Refining a nanobody against ZapA

The starting design is a 117-residue nanobody that sits in no reliably predicted position on its target, the cell division protein ZapA from Massilia sp. Root418. All structures and binding changes here come from computational modelling of the interface, and none is measured.

Target sequence: MQEEIVMLDLNPSFTYDDVTRSLNEHIEFTASLVRDYRTQGKPGEARLLANSLSGAFALWERITRGQQRKDDALRLEQAIGRLQAEATPG

Starting nanobody: DVQLVESGGGVVQPGGSLRLSCVASGYTFSSSPLGWYRQAPGKEREKVAHIAASPYTNYADSAKGRFTISRDESKNTVYLQMNSLRPEDTAAYYCRAESYVLEIDYWGQGTLVTVSS

Computed backbone of the complex, before any changes:
């Protein structure tokens, strides 16, 4: 049957791995859009999207406070930094 | 040792359909972005379709409404269903496994699609 999930799904569980995976997926999706905008000659839009990831990372840090694995934080922050640098005209 | 193997290319008349497949070995598609790219003679390689680890898909404008990307995790395979094919779709089509977070970028060998009357 159906996966029409209402806005308030039944008591969803959020683990550290769940939220970290969500940020990872958002970075990957954003990277594909940044590259699309650059190919279309829209560097301002690319830069805006890439810069929005700083807020996503800040939210991840707040949600995972007290549970963070330093390797994950470094890896995710570095990936965001690389994408932001790629989105900057050079 | 990651390998991506495309298949399903061939010669088809305008308006026809083809389904491309990309089978991975040494790499699991379940959470990683996957894309199809194409390169026509004398042109730059361009993205055609992309599927992220979530259900989001993204298509080039030239592919929207005609092409569908999907994956079958049990077969470690990604597909590109191409309908209403046009001569300008003639190109070598490549599967790409790319992850910014994992710093992975692998390409398949390509499969040729020719659309001619």
């Amino acid at each position: 049957m159906q996966e029409e999930i209402v806005m308030l799904d039944l008591n969803p569980s959020f683990t550290y791995d769940d939220v970290t995976r969500s940020l990872n997926e958002h970075i990957e999706f954003t990277a594909s859009l940044v590259r699309d905008y650059r190919t279309q000659g829209k560097p301002g839009e690319a830069r805006l999207l890439a810069n929005s990831l700083s807020g996503a990372f800040a939210l991840w840090e707040r949600i995972t406070r007290g549970q963070q694995r330093k390797d994950d934080a470094l890896r995710l922050e570095q990936a965001i930094g690389r994408l932001q640098a790629e989105a900057t005209p050079g | 040792d990651v390998q991506l193997v495309e298949s399903g290319g061939g010669v088809v008349q305008p308006g026809g359909s083809l389904r491309l497949s990309c089978v991975a070995s040494g790499y699991t598609f379940s959470s990683s972005p996957l894309g199809w790219y194409r390169q026509a003679p004398g042109k730059e390689r361009e993205k055609v379709a992309h599927i992220a680890a979530s259900p989001y898909t993204n298509y080039a404008d030239s592919a929207k409404g005609r092409f569908t990307i999907s994956r079958d995790e049990s077969k470690n395979t990604v597909y590109l269903q191409m309908n209403s094919l046009r001569p300008e779709d003639t190109a070598a089509y490549y599967c790409r496994a790319e992850s910014y977070v994992l710093e992975i970028d692998y390409w398949g060998q390509g499969t040729l699609v020719t659309v001619s009357s």

Residues are numbered sequentially along each chain, without an antibody numbering scheme. CDR1, CDR2 and CDR3 are the nanobody's binding loops. Each candidate is made from the best design so far, called the parent, and is compared with it.

The first candidate carries Ser99→Ile, replacing a small polar side chain in CDR3 with a branched hydrophobic one. With the parent's placement uncertain, the serine has no assignable partners. What the mutation does to predicted binding is weaken it. The candidate's placement is also uncertain, so contacts cannot explain the loss.

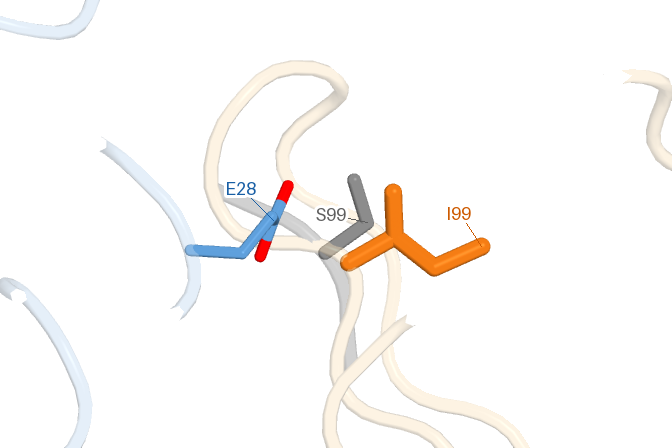
Ser99→Ile is shown near target Glu28, with the old side chain in gray, the new one in orange and the target in blue. Here and below, any dashes link polar atoms that lie close in one sampled model; the description keeps to bonds found in a majority of the models.

Arg96→Gly strips a long, positive side chain, its partners likewise unknown, from the base of CDR3. On this prediction, it would make binding weaker. No clear binding position emerges. Glycine may loosen the loop, but that is conjecture.

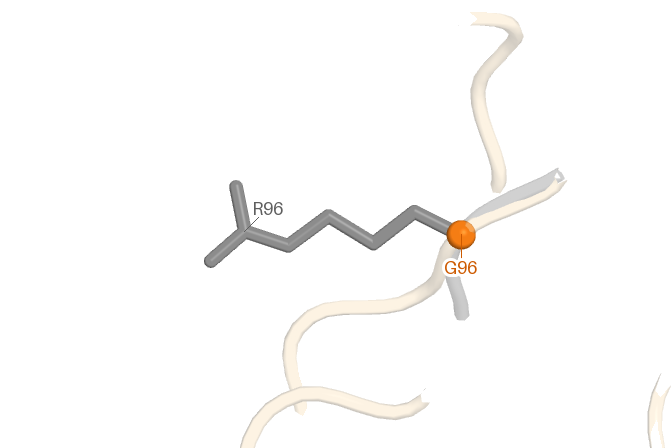
Arg96→Gly is shown with the old binder laid onto the new pose and no target residue close enough to draw.

Ser54→Ala removes a hydroxyl from CDR2 of the still unplaced parent. This variant is predicted to bind about the same, so the parent stays. The alanine makes no lasting contact with ZapA.

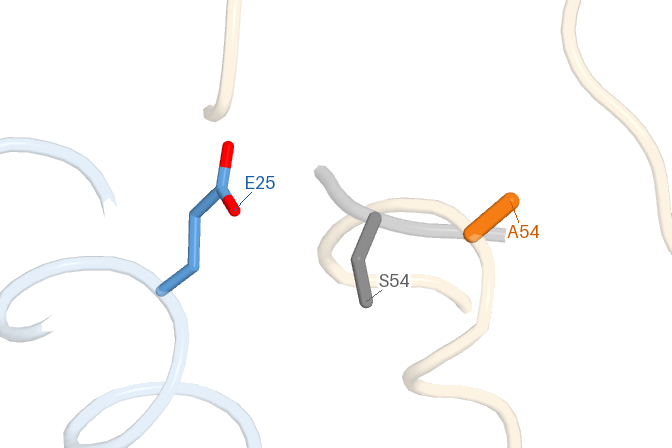
Ser54→Ala is shown with target Glu25.

Ser54→Phe + Arg96→His + Tyr100→Arg changes CDR2 and CDR3 together, at residues with no established contacts. For predicted binding, the combination is harmful. The complex remains ill defined, and the loss cannot be assigned to any one mutation.

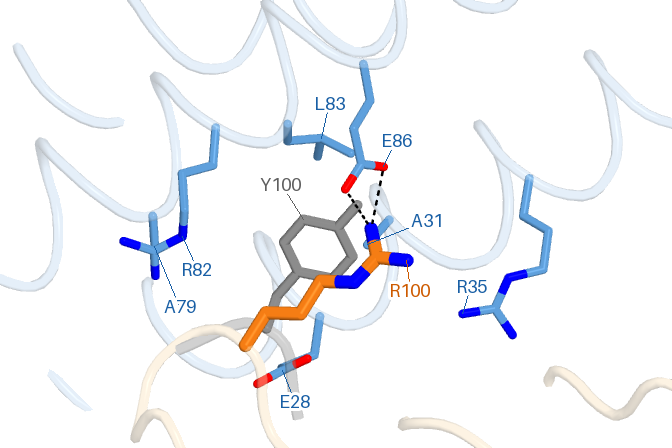
Tyr100→Arg is shown among target residues including Ala31, Arg35, Arg82 and Leu83.

Tyr100→Gly deletes an aromatic ring from CDR3 whose place on the target is undetermined. When evaluated, this binder is predicted to bind more weakly than the parent. It finds no definite position either, so whether the lost ring or the added flexibility matters is unclear.

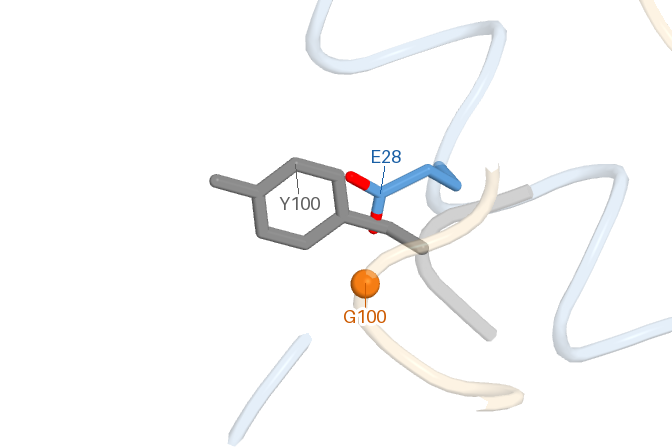
Tyr100→Gly is shown near target Glu28, with the old binder laid onto the new pose.

Pro33→Thr + Tyr56→Phe + Asn58→Arg alters CDR1 and CDR2, again without dependable contacts to start from. Should this set be adopted, the target is expected to be held more weakly. The uncertain structure offers no reason, and the starting design remains the parent.

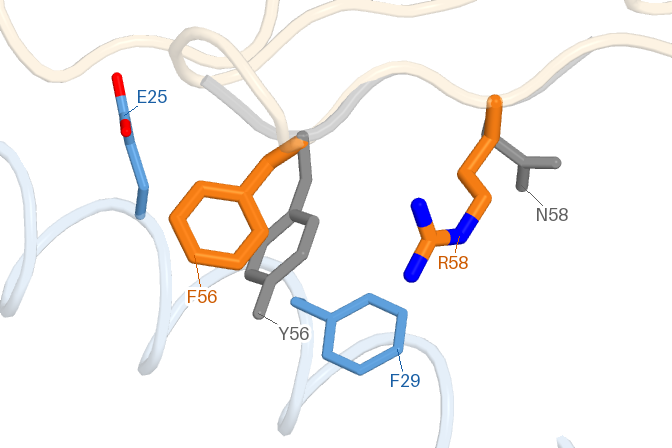
Asn58→Arg and Tyr56→Phe are shown near target Glu25 and Phe29, with the old binder laid onto the new pose.

Tyr100→Phe keeps the ring of the unplaced CDR3 tyrosine and removes only its hydroxyl. Its effect on predicted binding is to strengthen it, and this candidate becomes the parent. The nanobody now takes a defined position on a helical surface of ZapA. Its Phe100 rests against target Ala31, Arg35, Ala79, Arg82 and Leu83, with backbone hydrogen bonds to Glu28 and Arg82. Alanine, leucine and the hydrocarbon stems of arginine make a largely nonpolar pocket. Phenylalanine probably fills it without the cost of burying a hydroxyl, whereas glycine would leave it empty.

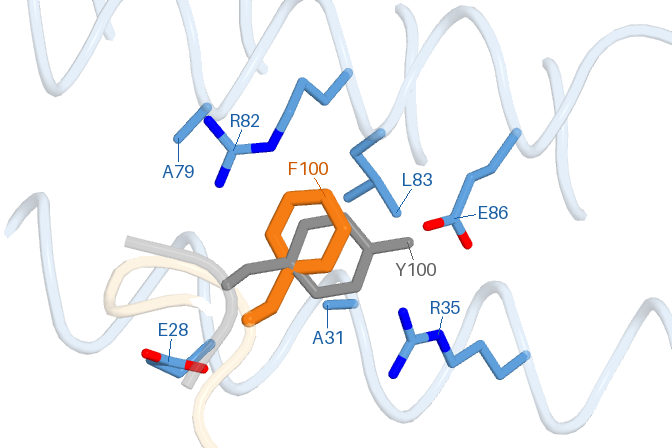
Tyr100→Phe is shown with target residues including Glu28, Ala31, Arg35, Ala79, Arg82 and Leu83.

Tyr56→Met puts a flexible chain in place of a CDR2 ring that leans on target Phe29. On this prediction, binding would be essentially no different, and the tyrosine stays. Methionine touches both Phe29 and Glu25 of the target, perhaps making up for the lost ring without improving on it.

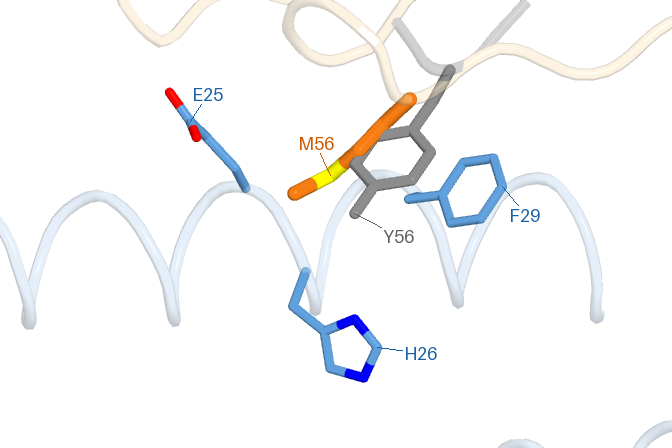
Tyr56→Met is shown with target Glu25, His26 and Phe29.

The next candidate is Asn58→Tyr + Phe100→Tyr + Val101→Ala. In the parent, Asn58 grazes target Asp36 and Phe100 occupies its pocket. Val101 lies against target Asn24, Ile27, Glu28 and Ala79, with a backbone hydrogen bond to Glu28. For this variant, the modelled interface binds far worse, and the set is dropped. The defined position on ZapA disappears. Restoring the hydroxyl at position 100 is a plausible cause, given the earlier comparison, but shrinking residue 101 or enlarging residue 58 may contribute.

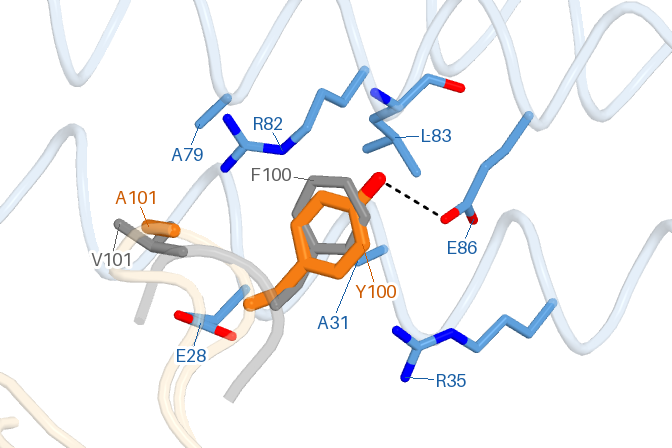
Phe100→Tyr and Val101→Ala are shown with target residues including Glu28, Ala31, Ala79 and Leu83.

Val101→Met lengthens the CDR3 side chain that meets target Asn24, Ile27, Glu28 and Ala79. For predicted binding, the mutation is beneficial, and it is carried forward. Methionine keeps the same neighbours and the backbone hydrogen bond. Elsewhere, binder His50 comes to rest on target Ser32, Phe100 trades contact with target Arg35 for Ile27, and binder Glu103 loses a salt bridge to Arg82. The longer, pliable chain may fill the space against the helices more completely, enough to outweigh those losses.

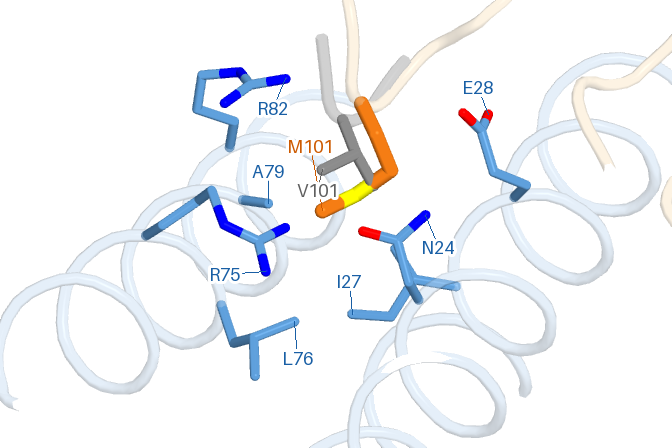
Val101→Met is shown with target residues including Asn24, Ile27, Glu28 and Ala79.

Tyr56→Leu replaces the CDR2 tyrosine, which in this parent touches target Glu25 and Phe29. On evaluation, this binder is predicted to bind more strongly than the parent, and it takes over. Leucine has the same partners, so their identity does not explain the gain. Its compact, branched shape may fit Phe29 better than tyrosine does, with less flexibility to give up than methionine, although methionine was tried in a different parent.

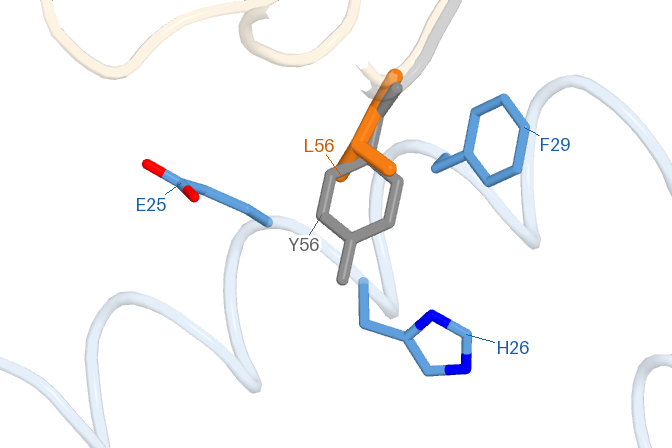
Tyr56→Leu is shown with target Glu25, His26 and Phe29.

His50→Ile + Thr57→Ile + Ser99→Asn spans CDR2 and CDR3. In the parent, His50 touches and hydrogen-bonds to target Ser32, Thr57 brushes target Phe29, and Ser99 hydrogen-bonds to target Glu28. With these mutations adopted, ZapA is expected to be held more tightly, and all three pass into the parent.

Ile50 now lies against target Phe29 and Leu33, while Ile57 only skims Phe29 and Asn99 scarcely reaches Glu28. Binder Glu98 gives up a salt bridge with target Arg35 to touch and hydrogen-bond to Ser32, and Phe100 regains Arg35. Binder Lys47 loses its hydrogen bond to Ser32, and Ala52 its contact with Glu28. Covering the hydrophobic patch while giving Ser32 a new partner could explain the gain, but no candidate separates these mutations.

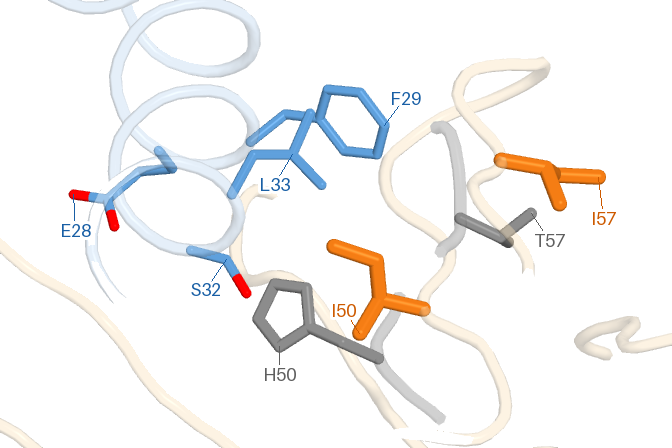
His50→Ile and Thr57→Ile are shown with target Glu28, Phe29, Ser32 and Leu33.

Pro33→Leu enlarges a CDR1 residue that sits against target Glu28 and Ser32. What this does to predicted binding is weaken it greatly. Leucine touches Glu28 and Phe29, and binder Met101 reaches target Arg75. However, binder Ile50 leaves Leu33 of the target, Ala52 leaves Phe29, and Glu98 loses its hydrogen bond to Ser32. Binder Arg96 also comes close to the like-charged target Arg35. Leucine seems too long for this spot and probably displaces its neighbours.

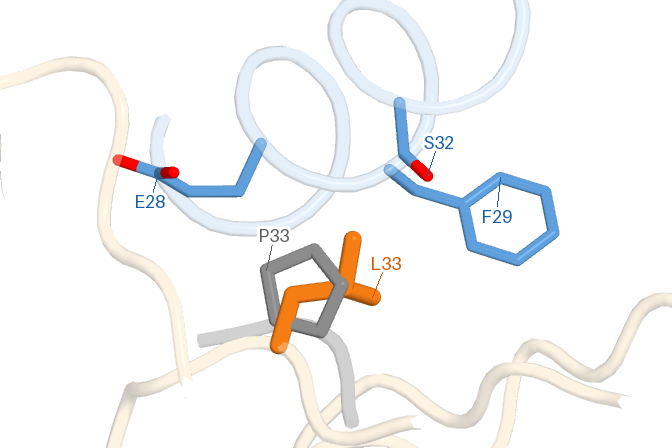
Pro33→Leu is shown with target Glu28, Phe29 and Ser32.

Ile57→Val trims a carbon from a CDR2 side chain that hardly meets target Phe29. On this prediction, binding would be about the same, so isoleucine stays. Valine is just as marginal, suggesting that this position carries little of the interface.

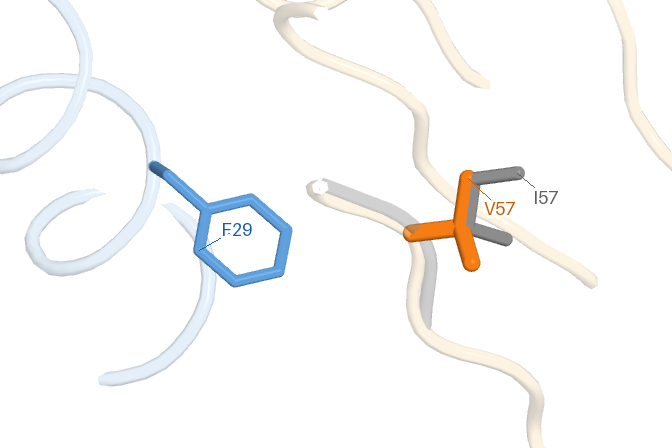
Ile57→Val is shown with target Phe29.

Pro33→Asp places a negative charge where the proline meets target Glu28 and Ser32. For this variant, the computed interface binds far worse. Aspartate forms a hydrogen bond to Ser32 and a salt bridge to target Arg35, but the nanobody shifts. Its Phe100 and Glu103 pick up target Ile27 and Arg82 respectively, while Ile50 comes off target Phe29 and Leu33, and Ala52 off Phe29. The new polar bonds apparently cannot repay the lost hydrophobic packing.

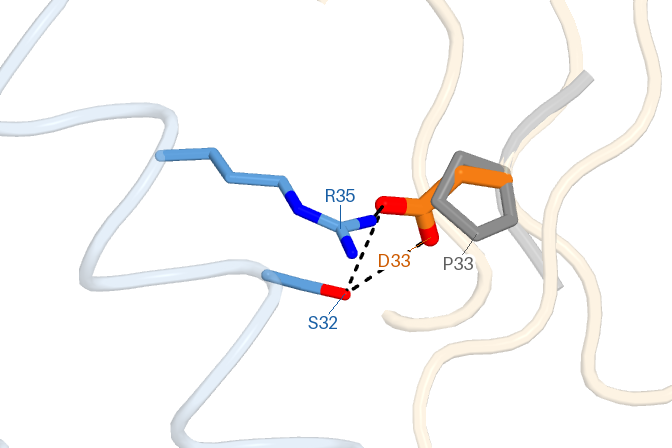
Pro33→Asp is shown near target Ser32 and Arg35, with the old binder laid onto the new pose.

Pro33→Val exchanges the same proline, still against target Glu28 and Ser32, for a short branched residue. The change is beneficial to predicted binding and joins the parent. Valine touches only Glu28, with no contacts gained or lost elsewhere, so the contacts do not account for the improvement. Being nonpolar and close to proline in size, it plausibly fits where leucine's length and aspartate's charge disturb the interface.

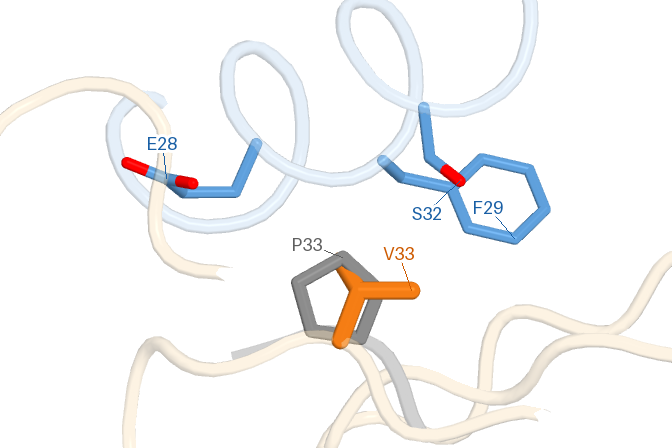
Pro33→Val is shown with target Glu28, Phe29 and Ser32.

Ser31→Gly removes a CDR1 side chain from a residue in glancing contact with target Glu28. When evaluated, this binder is predicted to bind about as strongly as the parent, which is kept. Glycine makes the same faint contact, so the serine probably contributes little.

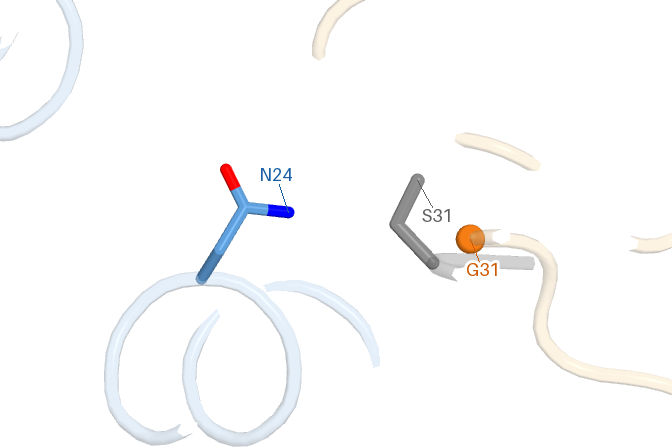
Ser31→Gly is shown with target Asn24.

Ala53→Ser adds a hydroxyl to a CDR2 residue just within reach of target Glu25. Should it be adopted, the target is expected to be held about equally tightly, so alanine stays. Serine does hydrogen-bond to Glu25, but that bond may merely replace those both groups would make with water.

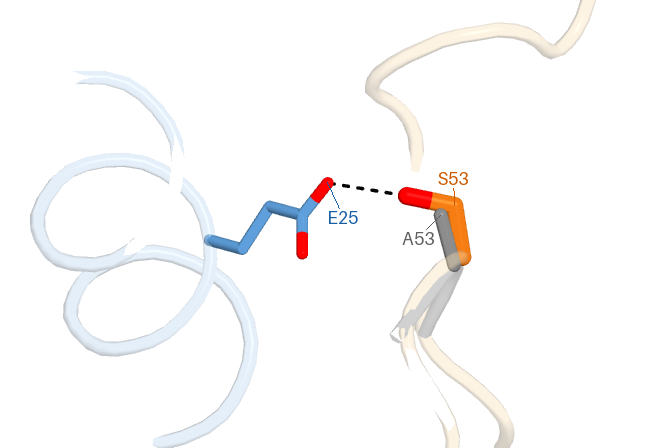
Ala53→Ser is shown with target Glu25.

Ser32→Phe puts a large ring at a binder CDR1 position that has no consistent contact with ZapA. Its effect is to leave predicted binding about as it is, and the parent stands. The ring finds no steady partner either, and extra hydrophobic surface presumably helps only when it meets the target.

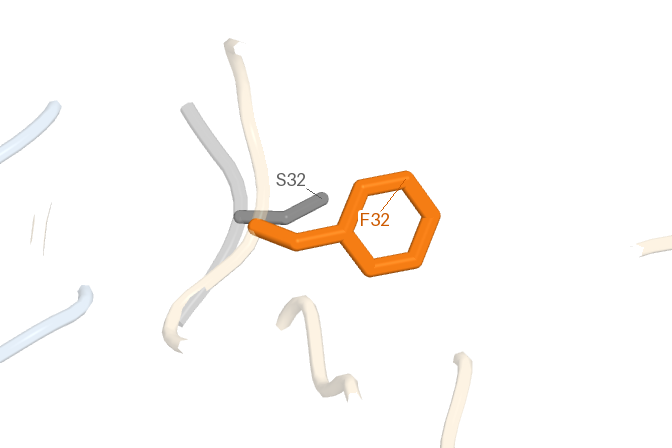
Binder Ser32→Phe is shown with no target residue close enough to draw.

The best design overall carries Pro33→Val + His50→Ile + Tyr56→Leu + Thr57→Ile + Ser99→Asn + Tyr100→Phe + Val101→Met. It is predicted to bind far better than the starting design, through a confidently modelled interface.

Final nanobody: DVQLVESGGGVVQPGGSLRLSCVASGYTFSSSVLGWYRQAPGKEREKVAIIAASPLINYADSAKGRFTISRDESKNTVYLQMNSLRPEDTAAYYCRAENFMLEIDYWGQGTLVTVSS

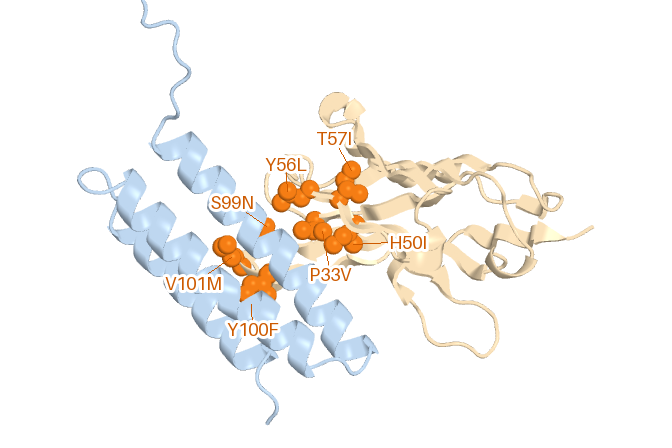
The whole final complex is shown with ZapA in pale blue, the nanobody in pale orange and the side chains that differ from the start as orange spheres.

Against this helical face of ZapA, the predictions favor well-fitted nonpolar side chains in two areas. In CDR3, position 100 prefers a plain phenylalanine ring, set among target Ala31, Arg35, Ala79, Arg82 and Leu83, and position 101 prefers methionine to valine against Asn24, Ile27 and Ala79. Both make backbone hydrogen bonds to target Glu28. In CDR2, Ile50, Ala52, Leu56 and Asn58 cover the patch formed by target Phe29 and Leu33. Leucine at 56 is supported on its own, and isoleucine at 50 only as part of a combination. In CDR1, position 33 does best with a compact valine against target Glu28.

Polar contacts complete the modelled interface, pairing binder Lys47 with target Asp36, Ser54 with Glu25, and Glu98 with Ser32, though their individual worth in this design is untested. The changes tried alone at binder positions 31, 32, 53 and 57 make little predicted difference. The predictions argue against tyrosine or glycine at 100, against a longer or negatively charged side chain at 33, and against gaining polar bonds at the price of uncovering target Phe29 and Leu33.